# Designing a minibinder for a bacterial SET domain methyltransferase

Target sequence: MEGLEIKNTEQKGRGVFATRDFREGDLIETCHIIECPEQDTELIDRTFLYNYYFNWGPKRNKVAIALGYGSLYNHSYEPNGVYTKDFDKKLLIFKCLKPIKKGEEITVLYRDNPNDKTPVWFEVKK

Starting binder, 94 residues: GAGVLSDPAEIRAATREILAKMDRIAEELGAPEEAKENLKKLRKAMRLLVGGPGFSVDPENFDVEATMFAIIDQIEDERNREVMRSLLEAAIAE

Here is the predicted structure of the unmutated complex.
Amino acid sequence: MEGLEIKNTEQKGRGVFATRDFREGDLIETCHIIECPEQDTELIDRTFLYNYYFNWGPKRNKVAIALGYGSLYNHSYEPNGVYTKDFDKKLLIFKCLKPIKKGEEITVLYRDNPNDKTPVWFEVKK
Amino acid sequence: GAGVLSDPAEIRAATREILAKMDRIAEELGAPEEAKENLKKLRKAMRLLVGGPGFSVDPENFDVEATMFAIIDQIEDERNREVMRSLLEAAIAE
Repeated sequence: MEGLEIKNTEQKGRGVFATRDFREGDLIETCHIIECPEQDTELIDRTFLYNYYFNWGPKRNKVAIALGYGSLYNHSYEPNGVYTKDFDKKLLIFKCLKPIKKGEEITVLYRDNPNDKTPVWFEVKK
Repeated sequence: GAGVLSDPAEIRAATREILAKMDRIAEELGAPEEAKENLKKLRKAMRLLVGGPGFSVDPENFDVEATMFAIIDQIEDERNREVMRSLLEAAIAE
């Protein structure tokens, strides 16, 4: 990956680190995703991939595996990166939110669309 | 409570661990098919809340165990609800 490397962190396992400077608005990485067939979502939920897949689609009713470094960026409440989902092109796109110096960890705030009204609870039959 | 976590990775790990324990305990005890179906529904509900890197809720104040109990308590059938509560309690106690 141009401008990126994977390194171990003390507390969060692996992370993505800059090997050059990034400026606000710079493209960090464009990740292709693999959409999982609907019938496989229950099986994937029982696997270690539960920790790495993205909820996918406008209704978040699908799952996707990000290629490249897409699932390795660590979370921060004060991130220097941001991601967007392109459902039509099946891309997960990381961009620089604020200046990143060579050697710094690239982090994102993991929060999907705040307008998603998917219920916290669900109807369960007798 | 002691179950409140603020790091998304820790929240996901705790969620996955509890669900895996519930699944194993249900299999070992021969839980009825209704309990297995409700476990699938609980797993799906938790996936929508905390699965993968993205969250639909604020992870800073998220309580995994309390959320699972709240979802289970929506089960209308008292017997099915109690079975699911027992599975969750057993998973937490391990």

The site on this protein-lysine N-methyltransferase includes a helical face around E38–R46, the aromatic-rich stretch Y50–N55, several loops and the C-terminal tail. All structures and binding effects here are computed, and none has been tested experimentally. Each mutant is compared with the template, the best design so far.

## P53→R

The starting binder has no reliable modeled placement. What happens when its loop proline becomes arginine?

Result: A large predicted gain makes this mutant the template. R53 lies against target Y52, F54 and Y110, hydrogen-bonding to Y110 and the backbones of N51, S71 and Y73. Its own backbone bonds to target Y53 and Y83. Arginine's reach and multiple hydrogen-bond donors probably anchor the loop.

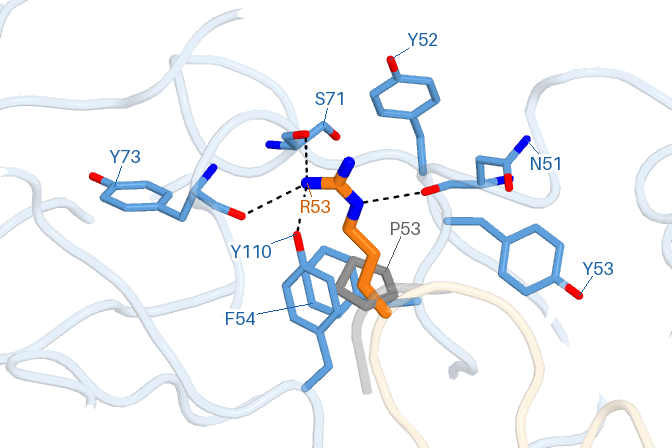
P53→R beside target N51, Y52, F54, S71 and Y110, with the old side chain gray, the new one orange and target residues blue. Here and below, any dashes link polar atoms that lie close in one sampled model; the description keeps to bonds found in a majority of the models.

## G54→S

Binder loop residue G54 only grazes the target around F54 and N55. Does serine change matters?

Result: The model shows a gain, and S54 is kept. It rests on target F54 and forms hydrogen bonds with N55 and R60, while binder K44 gains a salt bridge to target E38. A small polar side chain may steady the flexible loop.

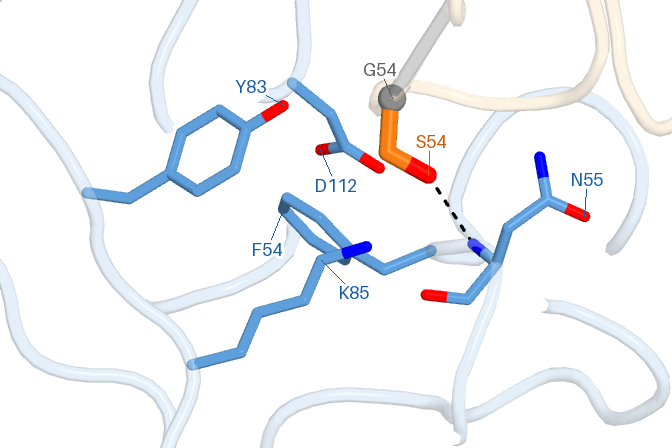
G54→S with target F54, N55 and Y83.

## E60→N

Binder loop residue E60 leans on target Y77 and hydrogen-bonds to it through the backbone. Does its charge matter?

Result: Predicted binding holds steady, and E60 stays. Asparagine preserves both contacts, which apparently need no negative charge, although neighboring links to target R111 disappear.

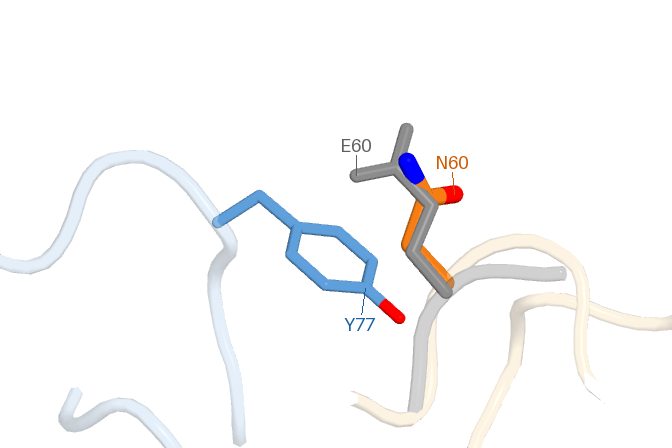
E60→N beside target Y77.

## R16→M

In binder helix 1, R16 bonds to the target's T47 backbone and touches Y50. Can methionine substitute?

Result: The prediction hardly moves, so the template stands. M16 lies against target R46 and Y50, its packing perhaps offsetting the lost hydrogen bond.

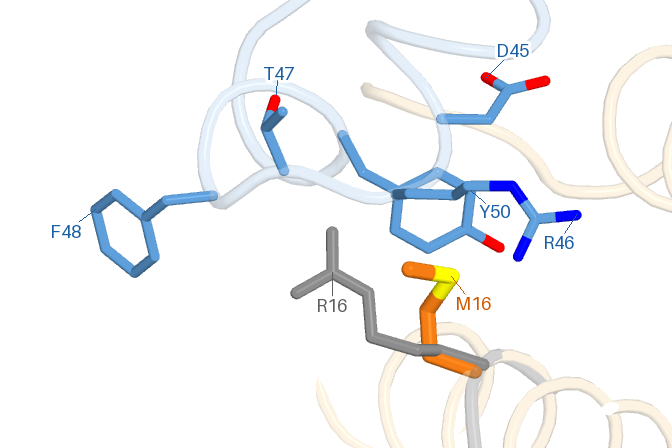
R16→M with target R46, T47 and Y50.

## L48→Q and E60→R

L48, in binder helix 2, touches target R60 and bonds to it through its backbone; binder E60 sits on target Y77. How does this pair fare?

Result: A predicted gain brings both replacements into the template. Q48 adds hydrogen bonds to the target's K59 and R60 backbone, while binder R60 retains the Y77 contacts. Glutamine's amide is a plausible contributor, but neither replacement is tested alone.

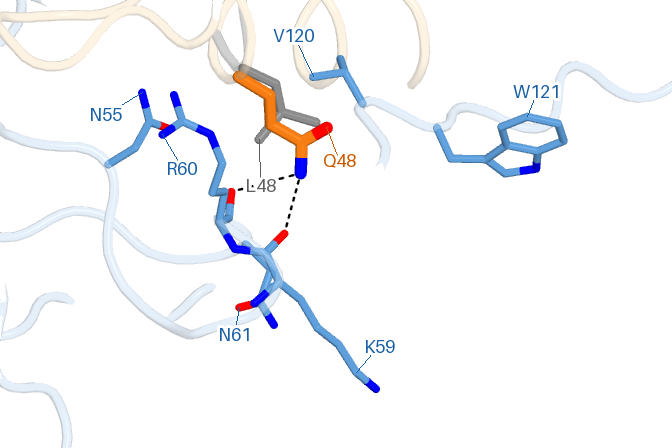
L48→Q with target K59, R60 and N61.

## L5→G and N80→Q

Binder loop residue L5 has no lasting target contact, while N80 in helix 4 bonds to the target's K125 backbone. What follows from replacing both?

Result: The pair brings a predicted loss and is dropped. Neither new residue holds the target, and binder R60 loses its bond to target Y77. Glutamine may be too long, or glycine may loosen the N-terminus.

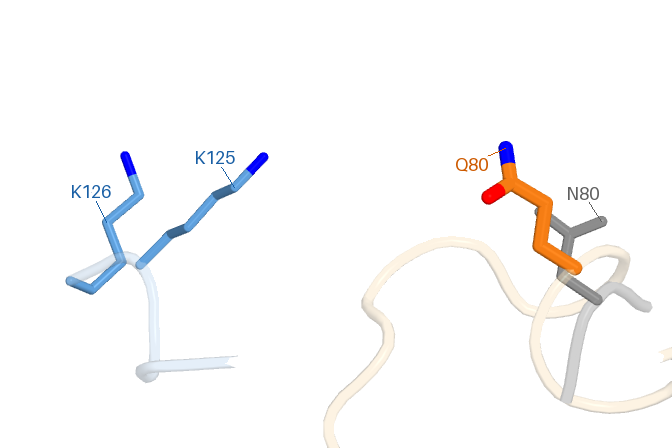
N80→Q near target K125 and K126.

## Q48→L and S54→G

Binder Q48 bonds to target K59 and R60, and binder S54 to target N55 and R60. What if both revert?

Result: Modeled binding suffers a loss, so both polar residues stay. L48 merely packs against target R60, and G54 skims the surface. The missing hydrogen bonds are a likely cause, consistent with serine's earlier benefit.

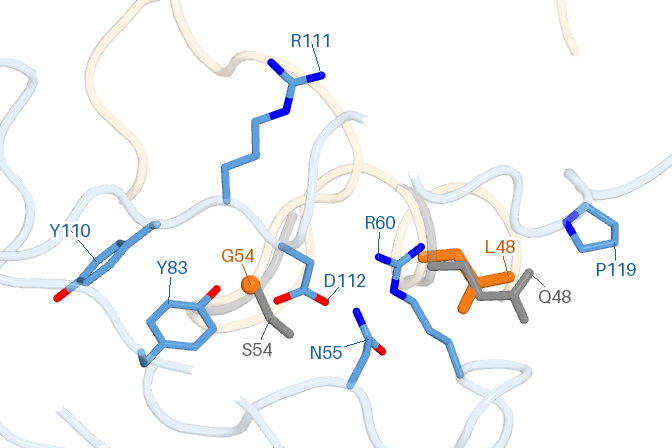
S54→G and Q48→L with target N55, R60 and Y83.

## R12→M and R53→Q

R12 in binder helix 1 packs and bonds with target Y50 and N51; binder R53 reaches target N51, S71, Y73 and Y110. Can neutral residues serve?

Result: This mutant shows a predicted loss and is set aside. M12 keeps only its packing. Q53 still bonds to target S71 but gives up hydrogen bonds to N51, Y73 and Y110. Either replacement could be responsible.

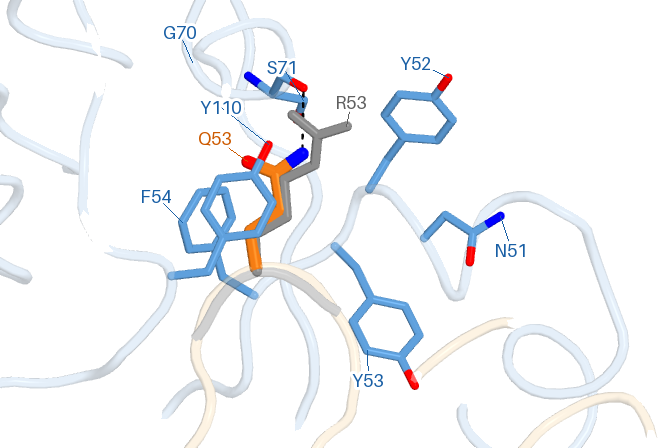
R53→Q with target N51, Y52, S71 and Y110.

## F55→R and P59→K

In the binder loop, F55 pairs backbones with target Y110 and D112, and P59 rests on target Y77. How do positive charges fare here?

Result: The predicted loss is large, and neither is kept. R55 preserves the backbone pairing, but K59 scarcely reaches target Y77, and binder R60 loses its bond there. A disturbed loop is plausible, though this mutant cannot separate the two effects.

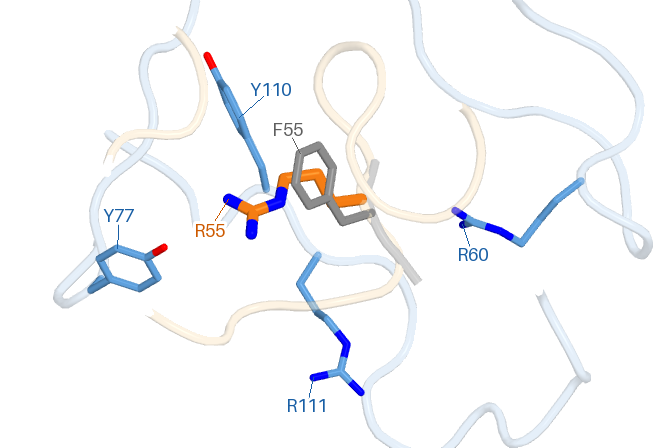
F55→R with target R60, Y110 and R111.

## R47→N

R47 in binder helix 2 forms a salt bridge with target D45 and contacts T41, Y53 and N55. What does a shorter, neutral residue do?

Result: Little changes in predicted binding, and R47 stays. N47 hydrogen-bonds to target D45 and Y50, possibly compensating for the salt bridge.

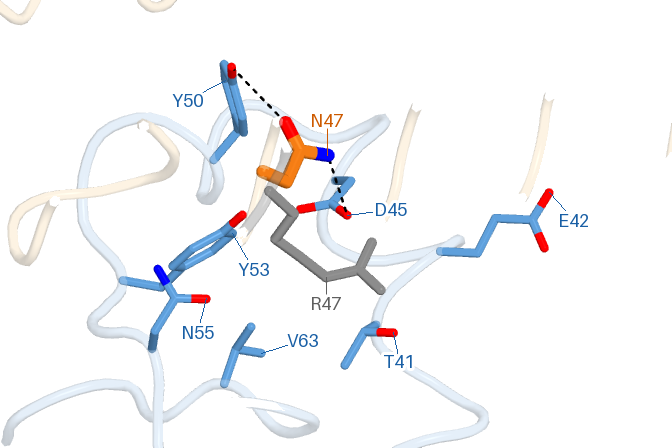
R47→N with target T41, D45 and Y50.

## D23→E

D23 in binder helix 1 just brushes target R46. Does a longer acid make a difference?

Result: The prediction is essentially level, leaving the template unchanged. E23 does form a salt bridge with target R46, but competition from water may limit its value.

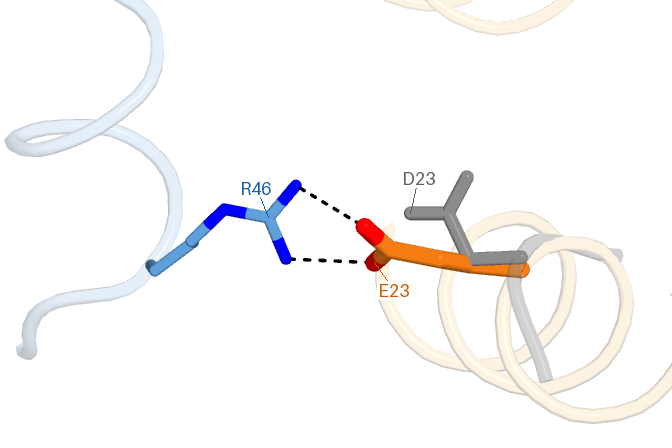
D23→E beside target R46.

## R53→E and E76→H

Binder R53 bonds to the target's N51, S71 and Y73 backbone, while binder loop residue E76 touches target K126. What happens when both charges change?

Result: A large predicted loss rules out the pair. The binder no longer has a dependable placement. Glutamate cannot donate hydrogen bonds to backbone carbonyls, a likely problem, although H76 may contribute.

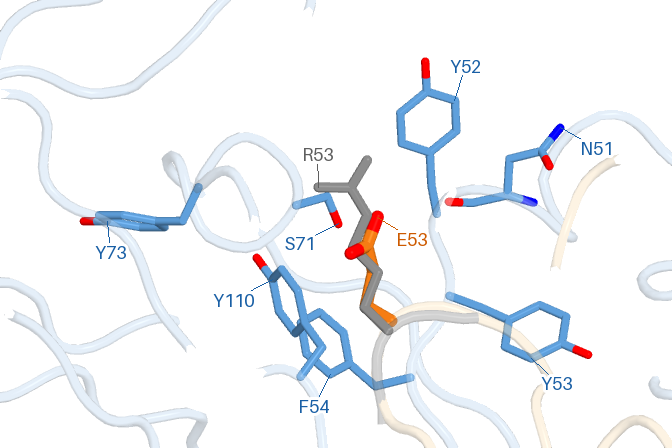
R53→E with target N51, S71, Y73 and Y110.

## N38→A

N38 in binder helix 2 has only glancing contact with target F122. Is its amide needed?

Result: Computed binding is about the same, and the template stands. A38 makes no persistent target contact, suggesting a peripheral position.

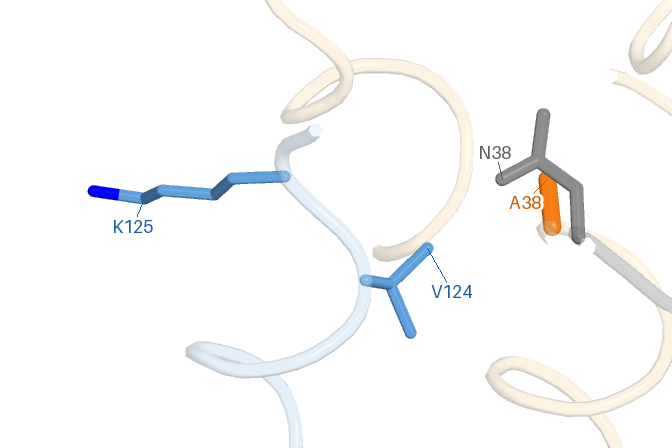
N38→A near target V124 and K125.

## K40→R

K40, also in binder helix 2, hardly meets target E42. How does arginine compare?

Result: Neither a gain nor a loss is predicted, so K40 remains. R40 packs against target E42 without a salt bridge, and binder R47 loses its bond to target T41; these shifts may cancel.

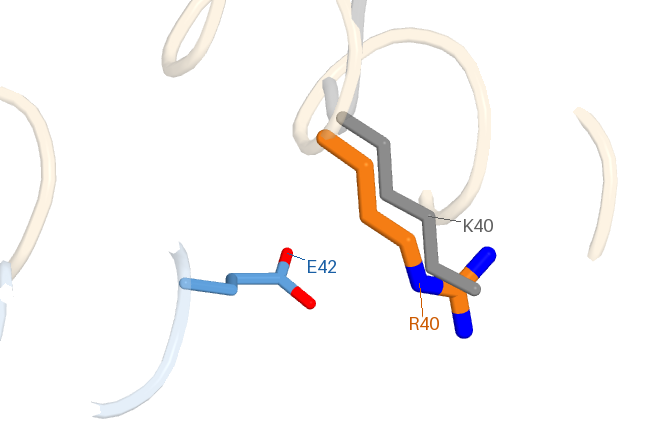
K40→R beside target E42.

## R53→P and S54→G

Binder R53 and S54 bond along target N51–N55 and to nearby loops. What does restoring their starting residues do?

Result: The outcome is a predicted loss, and the template is retained. P53 only packs against target F54 and Y110, while G54 keeps a backbone bond to target R60. Shedding most of their hydrogen bonds probably explains the decline.

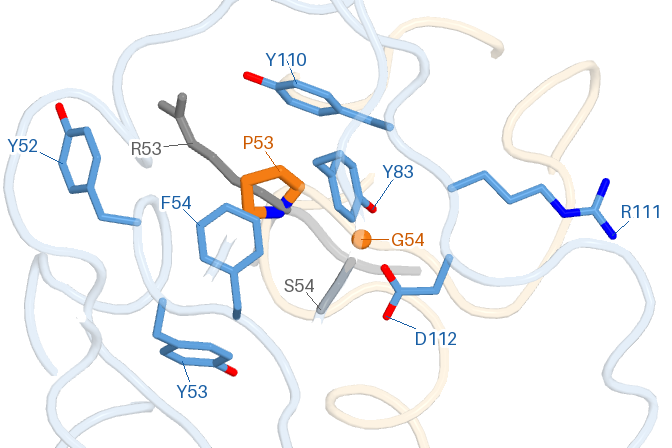
R53→P and S54→G with target Y53, F54 and Y110.

## R53→A

Binder R53 engages the target through both side chain and backbone, the latter at Y53 and Y83. Is the backbone enough?

Result: Alanine causes a large predicted loss, so R53 stays. A53 keeps those backbone bonds but cannot reach target N51, S71 or Y73, pointing to arginine's side chain as the anchor. The contacts do not explain why the proline–glycine mutant loses less.

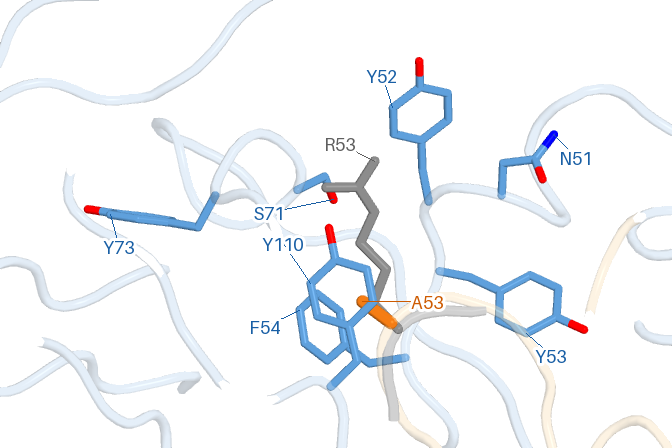
R53→A with target N51, Y53, S71 and Y73.

## P59→R

Binder P59 sits against target Y77. Can arginine take its place?

Result: Predicted binding takes a large loss, and proline remains. Like lysine before it, arginine barely meets target Y77, and binder R60 loses its backbone bond there. Proline's ring probably supplies both packing and loop shape.

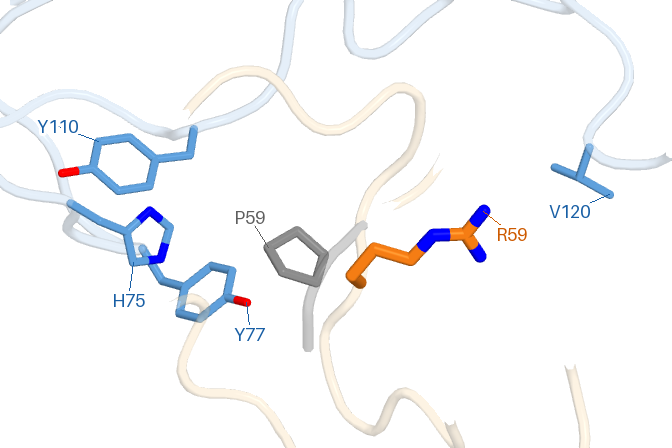
P59→R with target H75, Y77 and Y110.

## The final design

The best design carries L48→Q, P53→R, G54→S and E60→R. It shows a large predicted gain over the start and a confidently modeled interface.

Final sequence: GAGVLSDPAEIRAATREILAKMDRIAEELGAPEEAKENLKKLRKAMRQLVGGRSFSVDPRNFDVEATMFAIIDQIEDERNREVMRSLLEAAIAE

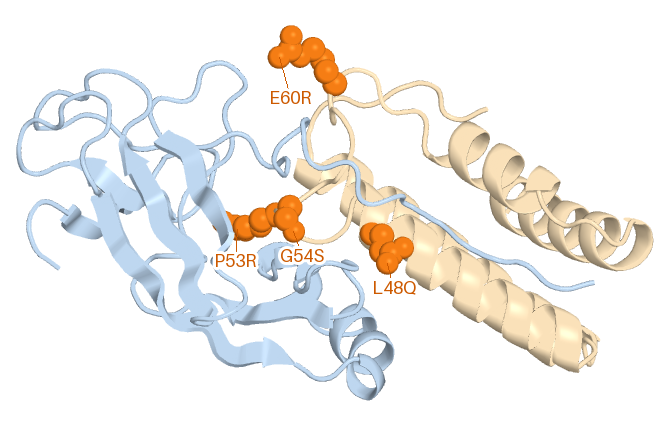
The final complex, with the target pale blue, the binder pale orange and side chains that differ from the start as orange spheres.

## What the target wants

The predictions favor arginine at binder position 53, lying among target Y52, F54 and Y110 and donating hydrogen bonds to the target backbone. They also favor a small polar serine at 54 and proline at 59, against target Y77. Binder Q48 and R60 are favored as a pair, with Q48 bonding to the target's K59–R60 loop. Binder R12, F55 and N80 make supporting contacts, though their individual importance is unresolved.

Binder positions 16, 23, 38, 40, 47 and 60 each tolerate the single replacement tried, and an added salt bridge does not guarantee a predicted gain. The models argue against shortening or reversing the charge of binder R53, returning to glycine at 54, or putting a long, positively charged side chain at 59.